Designing a nanobody against a Pseudomonas DUF4123 protein

How does a binder cover a surface where oily and aromatic side chains lie among charged ones? Burying the first kind is favorable, while burying the second is costly unless they find polar partners. That is the problem posed by this site on a DUF4123 domain-containing protein from Pseudomonas. Every structure and outcome here is computed, so all that is said about binding is prediction rather than measurement.

The target sequence: MTSNAITPQQWLAKTPLRPGEHLYAVISSTSTAQPLAAWRQHESQPAVPLWANTPYADWLPVMPWLLSLTGTEAFLNWAAHTDAQDWGWLAISSAPPELIAEHLRGLTQVFTAPDDAVFFRFWDGRYFLTVLQQLGETTSDILPVFDRFWVNGQPVVVGQGANRPAQAFPWWQVPEDLLCALVEQDSSSVIDNLMCLLKETAPLLYNATAESVLRQKVESYLATTGSALNFDHARFTAYLQQEIGQ

The starting nanobody: QVQLQESGGGLVQAGGSLKLSCTASGLTGITLQMGWFRQIARKKREFVASIIIYNGRTNYLDSVKGRFIISRDDAKNTLYLQMNSLKPEDTAVYYCAAEVIDPSGGFFRGYNYWGQGTQVTVSS

Numbering runs sequentially along each chain, without an antibody scheme. Mutations are always in the nanobody, whose binding loops are CDR1, CDR2 and CDR3. Each mutant is built from and compared with the working design, the best one so far.

What happens when Ile30 to Leu, Arg57 to His and Phe108 to Met alter all three loops? The mutant is far inferior by the score. It has no reliable modelled pose, so the blame cannot be divided. Ile30 only grazes the target, but Arg57 forms a salt bridge with the target's Asp58 and Phe108 lies against its Phe119, Arg121 and Trp123, so these two are the likelier losses.

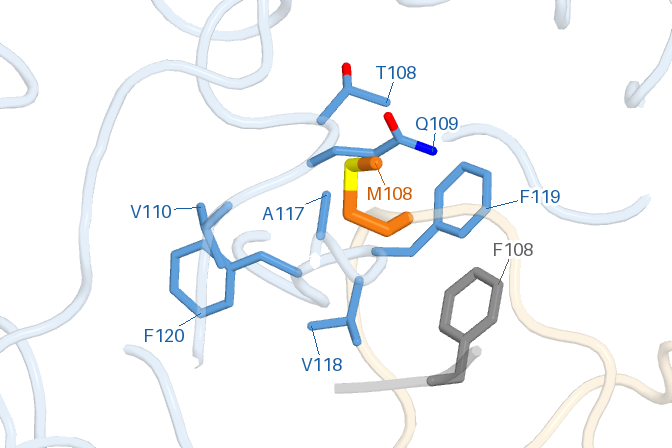
Phe108 to Met, laid onto the earlier pose near target Val118, Phe119 and Phe120, with the old side chain gray, the new one orange and target residues blue. Each close-up shows one of several predicted models, with close polar atoms joined by dashes; the description keeps to bonds found in a majority of the models.

How does Gly110 to Pro, in CDR3, fare? By the score it is superior, and it is carried forward. Glycine hardly reaches the target's Phe119, whereas the proline ring rests against it. Proline may also stiffen the loop.

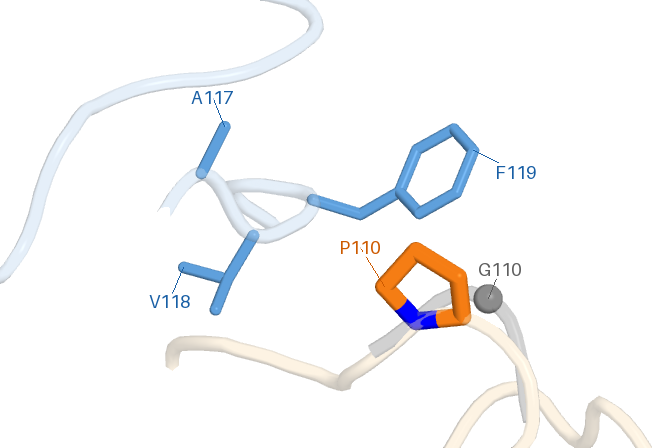
Gly110 to Pro near target Val118 and Phe119, with the old binder laid onto the new pose.

What does Tyr54 to Glu do in CDR2? The score rates it inferior. Tyrosine leans on the target's Pro61, while glutamate only brushes its Thr32. The pose shifts, and the binder's Ile30 leaves the target's Thr30. A negative charge may be unwelcome so near the target's Asp58.

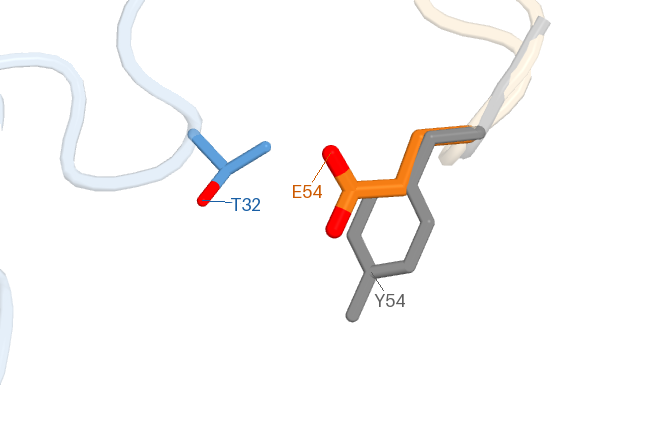
Tyr54 to Glu near target Thr32, with the old binder laid onto the new pose.

Suppose CDR3 takes Gly105 to Arg and Gly106 to Val? The pair is superior by the score, and both are kept. The backbone hydrogen bonds to the target's Arg121 and Asp186 survive. Val106 adds nonpolar contact with the target's Phe120, Tyr127 and Leu182, the last of which the binder's Phe107 gives up. Arg105 lies against the target's Asp186, though close to its like-charged Arg215. Either mutation could supply the gain.

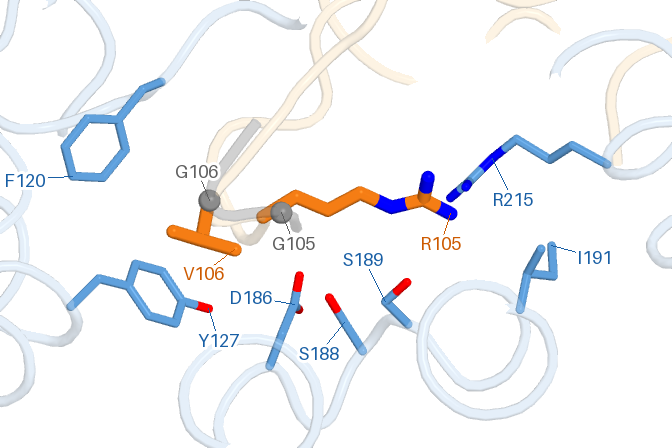
Gly105 to Arg and Gly106 to Val among target Phe120, Tyr127, Asp186 and Arg215.

What about Ile52 to Phe in CDR2 with Phe107 to His in CDR3? This mutant is inferior by the score. Phe107 sits among the target's Val110, Thr112, Val118, Phe120 and Leu179, but histidine retains only Val118, and the pose moves. Phe52 does add contact with the target's Trp59. A polar ring in a mostly oily pocket is the probable cost.

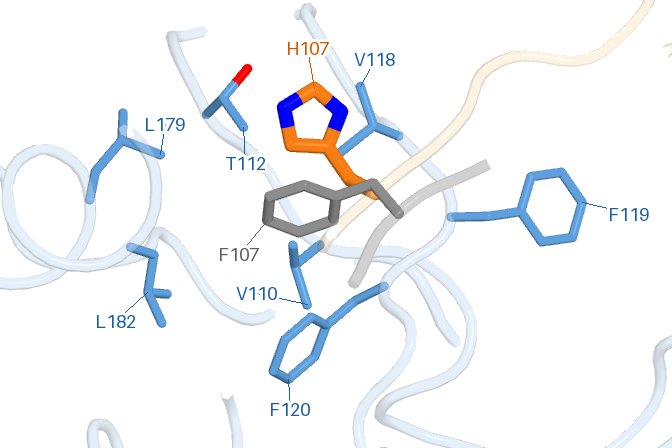
Phe107 to His among target Val110, Thr112, Val118, Phe120 and Leu179.

Where do Ile101 to Val and Pro110 to Ser, both in CDR3, lead? They give a mutant superior by the score, which becomes the working design. Valine keeps isoleucine's contact with the target's Val62, while serine only skims its Trp59 and Phe119. These contacts do not explain the gain.

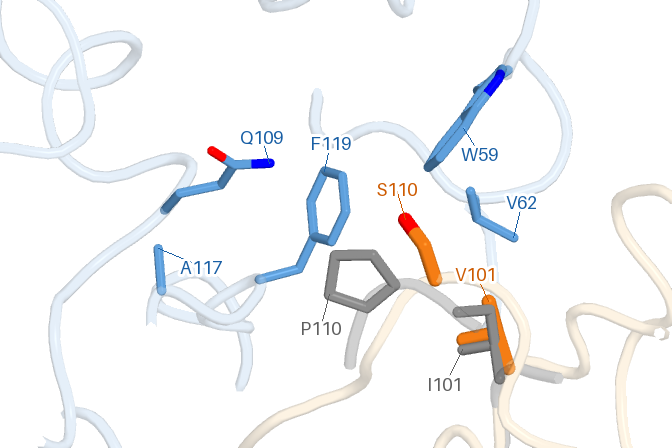
Ile101 to Val and Pro110 to Ser near target Trp59, Val62 and Phe119.

How do Tyr54 to Ser, Pro103 to Ile and Ser110 to Pro do together? The score finds them far inferior. Ser54 gives up tyrosine's hydrogen bond to the backbone of the target's Asp58 and its packing on Asp58, Leu60 and Pro61. Ile103 keeps proline's contacts, and Pro110 regains the target's Phe119. The binder's Phe108 also leaves the target's Trp59. This mutant alone cannot single out a cause.

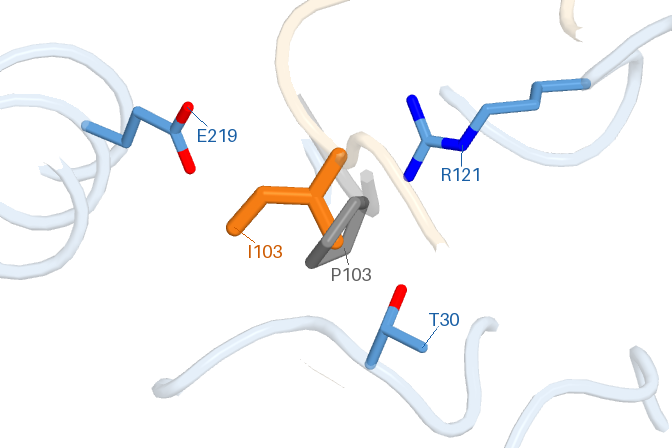
Pro103 to Ile near target Thr30 and Arg121, with the old binder laid onto the new pose.

What comes of Ile30 to Tyr in CDR1, with Ser104 to Asp and Arg105 to Tyr in CDR3? The result is far inferior by the score. Tyr30 and Asp104 keep the old contacts. Tyr105 reaches the target's Ser188 and Ser189 but cannot form arginine's salt bridge with its Asp186, and the binder's Tyr54 loses the target's Asp58. Removing a positive charge and adding a negative one near Asp186 may be unfavorable, though no mutation is isolated.

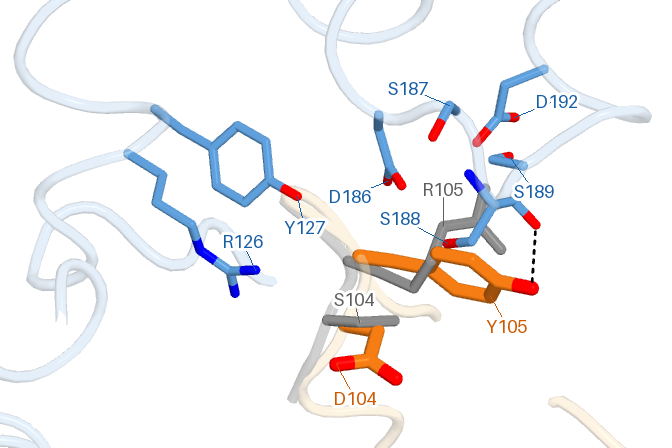
Ser104 to Asp and Arg105 to Tyr near target Tyr127, Asp186, Ser188 and Ser189.

And Pro103 to Ile by itself? It is far inferior by the score. Isoleucine still touches the target's Thr30 and makes backbone hydrogen bonds to its Arg121 and Arg126, yet the binder's Phe108 again leaves the target's Trp59. Proline probably holds CDR3 in a shape that serves other residues too.

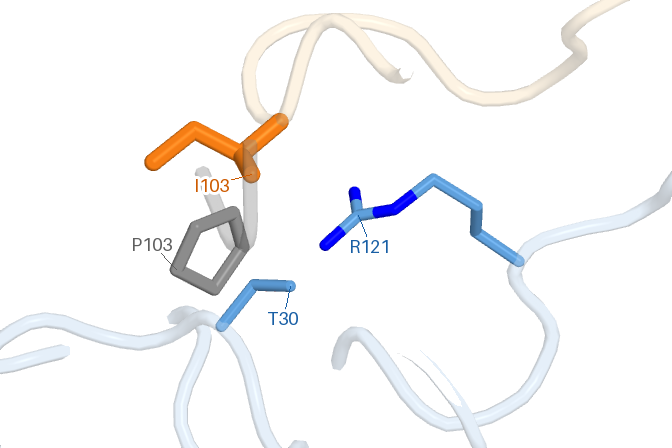
Pro103 to Ile beside target Thr30 and Arg121.

What if Tyr54 to Ser and Ser110 to Pro come with Glu99 to Leu in CDR3? The score ranks this mutant superior, and all three are adopted. Ser54 sheds tyrosine's contacts, and Pro110 rests on the target's Phe119. Leucine replaces a charged side chain against the target's Trp59, plausibly a better match for that ring. The binder's Leu32, Gln33 and Asn55 gain the target's Pro61, Trp59 and Asp58 respectively, while its Ile30 loses contact. Pro103 to Ile now looks like the main liability in the earlier mutant with Ser54.

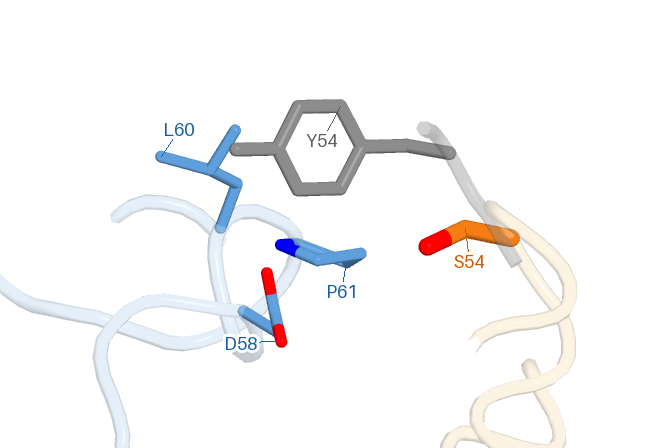
Tyr54 to Ser near target Asp58, Leu60 and Pro61.

How does Leu32 to Phe in CDR1 combine with Phe108 to Met? By the score, the pair is far inferior. Phe32 touches the same target residues as leucine: Trp59, Pro61 and Val62. Met108 keeps the target's Phe119 but loses its Trp59 and Arg121, and the binder's Asn55 drops its hydrogen bond. A flexible chain may be a poor substitute for a flat ring here.

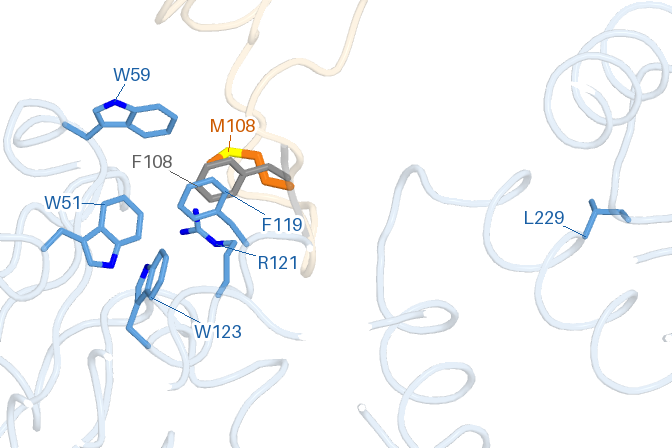
Phe108 to Met among target Trp59, Phe119, Arg121 and Trp123.

What does Arg105 to Ile do alone? It is about level by the score, and arginine stays. The salt bridge to the target's Asp186 disappears, and isoleucine makes only glancing contact, while the binder's Phe107 regains the target's Leu182. The bridge thus seems dispensable, which hints that Val106 supplied the earlier gain.

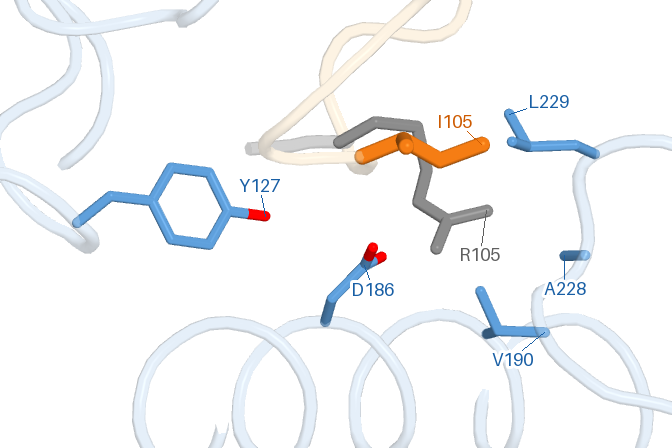
Arg105 to Ile near target Tyr127 and Asp186.

What follows from Ile52 to Val and Val106 to Leu? The mutant scores as far inferior. Position 52 has little contact either way. Leu106 still meets the target's Phe120, Tyr127 and Leu182, but loses both packing and a backbone hydrogen bond with its Asp186. The longer side chain may displace the backbone, although position 52 could contribute.

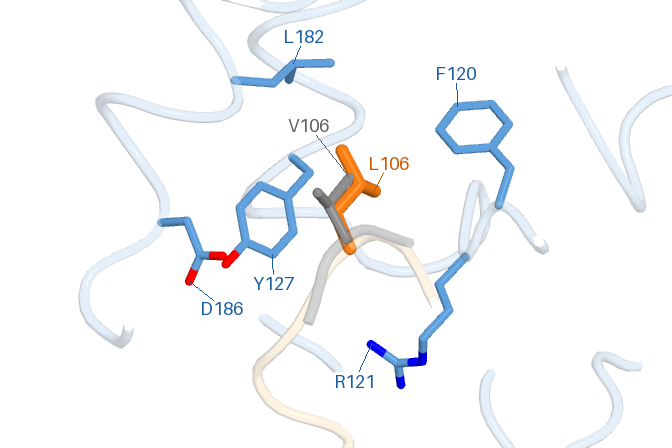
Val106 to Leu among target Phe120, Tyr127, Leu182 and Asp186.

How about Arg57 to Tyr in CDR2 with Phe108 to Ile? These are inferior by the score. Tyr57 makes no lasting contact, forfeiting the salt bridge to the target's Asp58. Ile108 keeps its backbone hydrogen bond to the target's Phe119 but no longer packs against that residue or Trp59. Extra contacts at the binder's Phe107 apparently do not compensate.

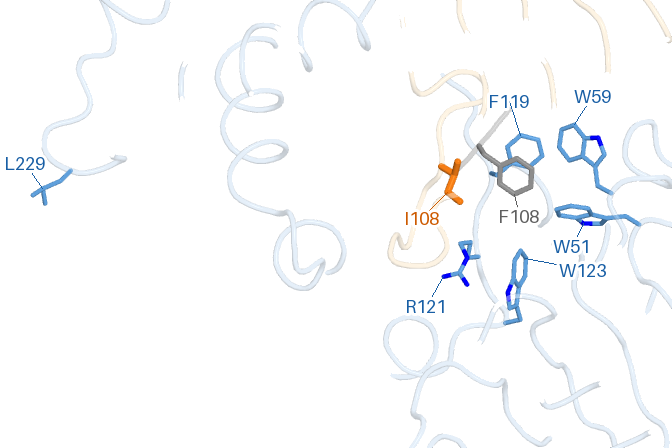
Phe108 to Ile among target Trp59, Phe119 and Arg121.

What results from Ile52 to Phe, Leu99 to Phe and Arg109 to His? The score places the mutant as far inferior. Both new phenylalanines press on the target's Trp59, possibly crowding it, and the binder's Asn55 loses its hydrogen bond to the target's Asp58. In CDR3, His109 reduces a salt bridge with the target's Asp116 to a hydrogen bond. Any of these could matter.

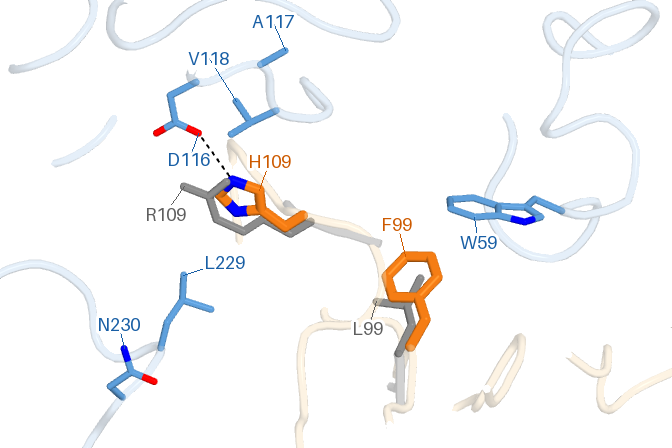
Leu99 to Phe and Arg109 to His near target Trp59, Asp116 and Val118.

What happens when Gln33 to Thr in CDR1 accompanies Arg105 to Ile? The combination is far inferior by the score. Glutamine lies against the target's Trp59, which the shorter threonine does not hold, and Ile105 again lacks the salt bridge. Since Arg105 to Ile alone changes little, position 33 is the likely cause.

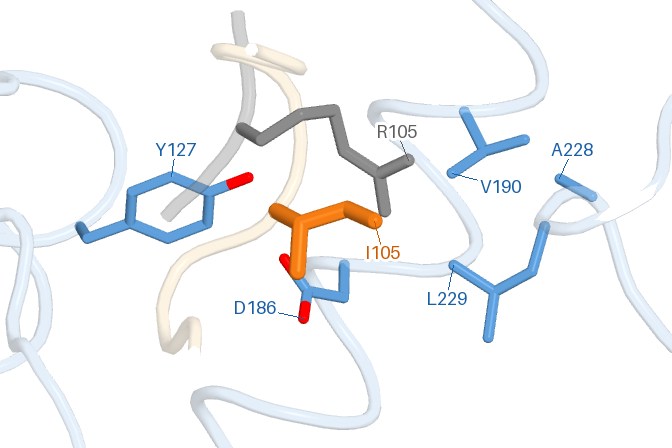
Arg105 to Ile beside target Tyr127, Asp186 and Val190.

The best design overall therefore carries Tyr54 to Ser, Glu99 to Leu, Ile101 to Val, Gly105 to Arg, Gly106 to Val and Gly110 to Pro. It is far superior to the start by the score, with a confidently predicted interface.

Its sequence: QVQLQESGGGLVQAGGSLKLSCTASGLTGITLQMGWFRQIARKKREFVASIIISNGRTNYLDSVKGRFIISRDDAKNTLYLQMNSLKPEDTAVYYCAALVVDPSRVFFRPYNYWGQGTQVTVSS

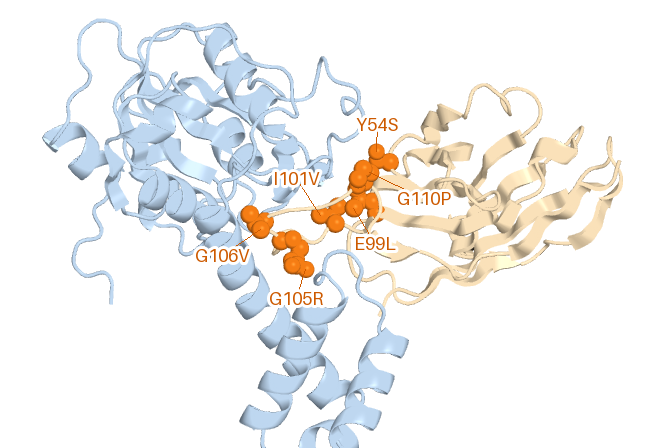
The final complex, with the target pale blue, the binder pale orange and side chains that differ from the start as orange spheres.

What does this target want, then? The predictions favor an interface carried mainly by CDR3. They favor proline at binder position 103, a compact valine at 106, and phenylalanines at 107, in the pocket by the target's Val118 and Phe120, and at 108, against its Trp59, Phe119 and Arg121. The binder's Leu32, Gln33 and Leu99 also cover Trp59, while its Arg57 and Arg109 pair with the target's Asp58 and Asp116. Positions 105 and 110 allow some variety, and 54 accepts serine as well as tyrosine.

The predictions argue most directly against isoleucine at 103 and glutamate at 54, followed by threonine at 33. With less certainty, because these mutations never come alone, they also disfavor a polar ring at 107, a nonaromatic side chain at 108, a longer one at 106, added bulk around the target's Trp59, and loss of the arginines at 57 and 109.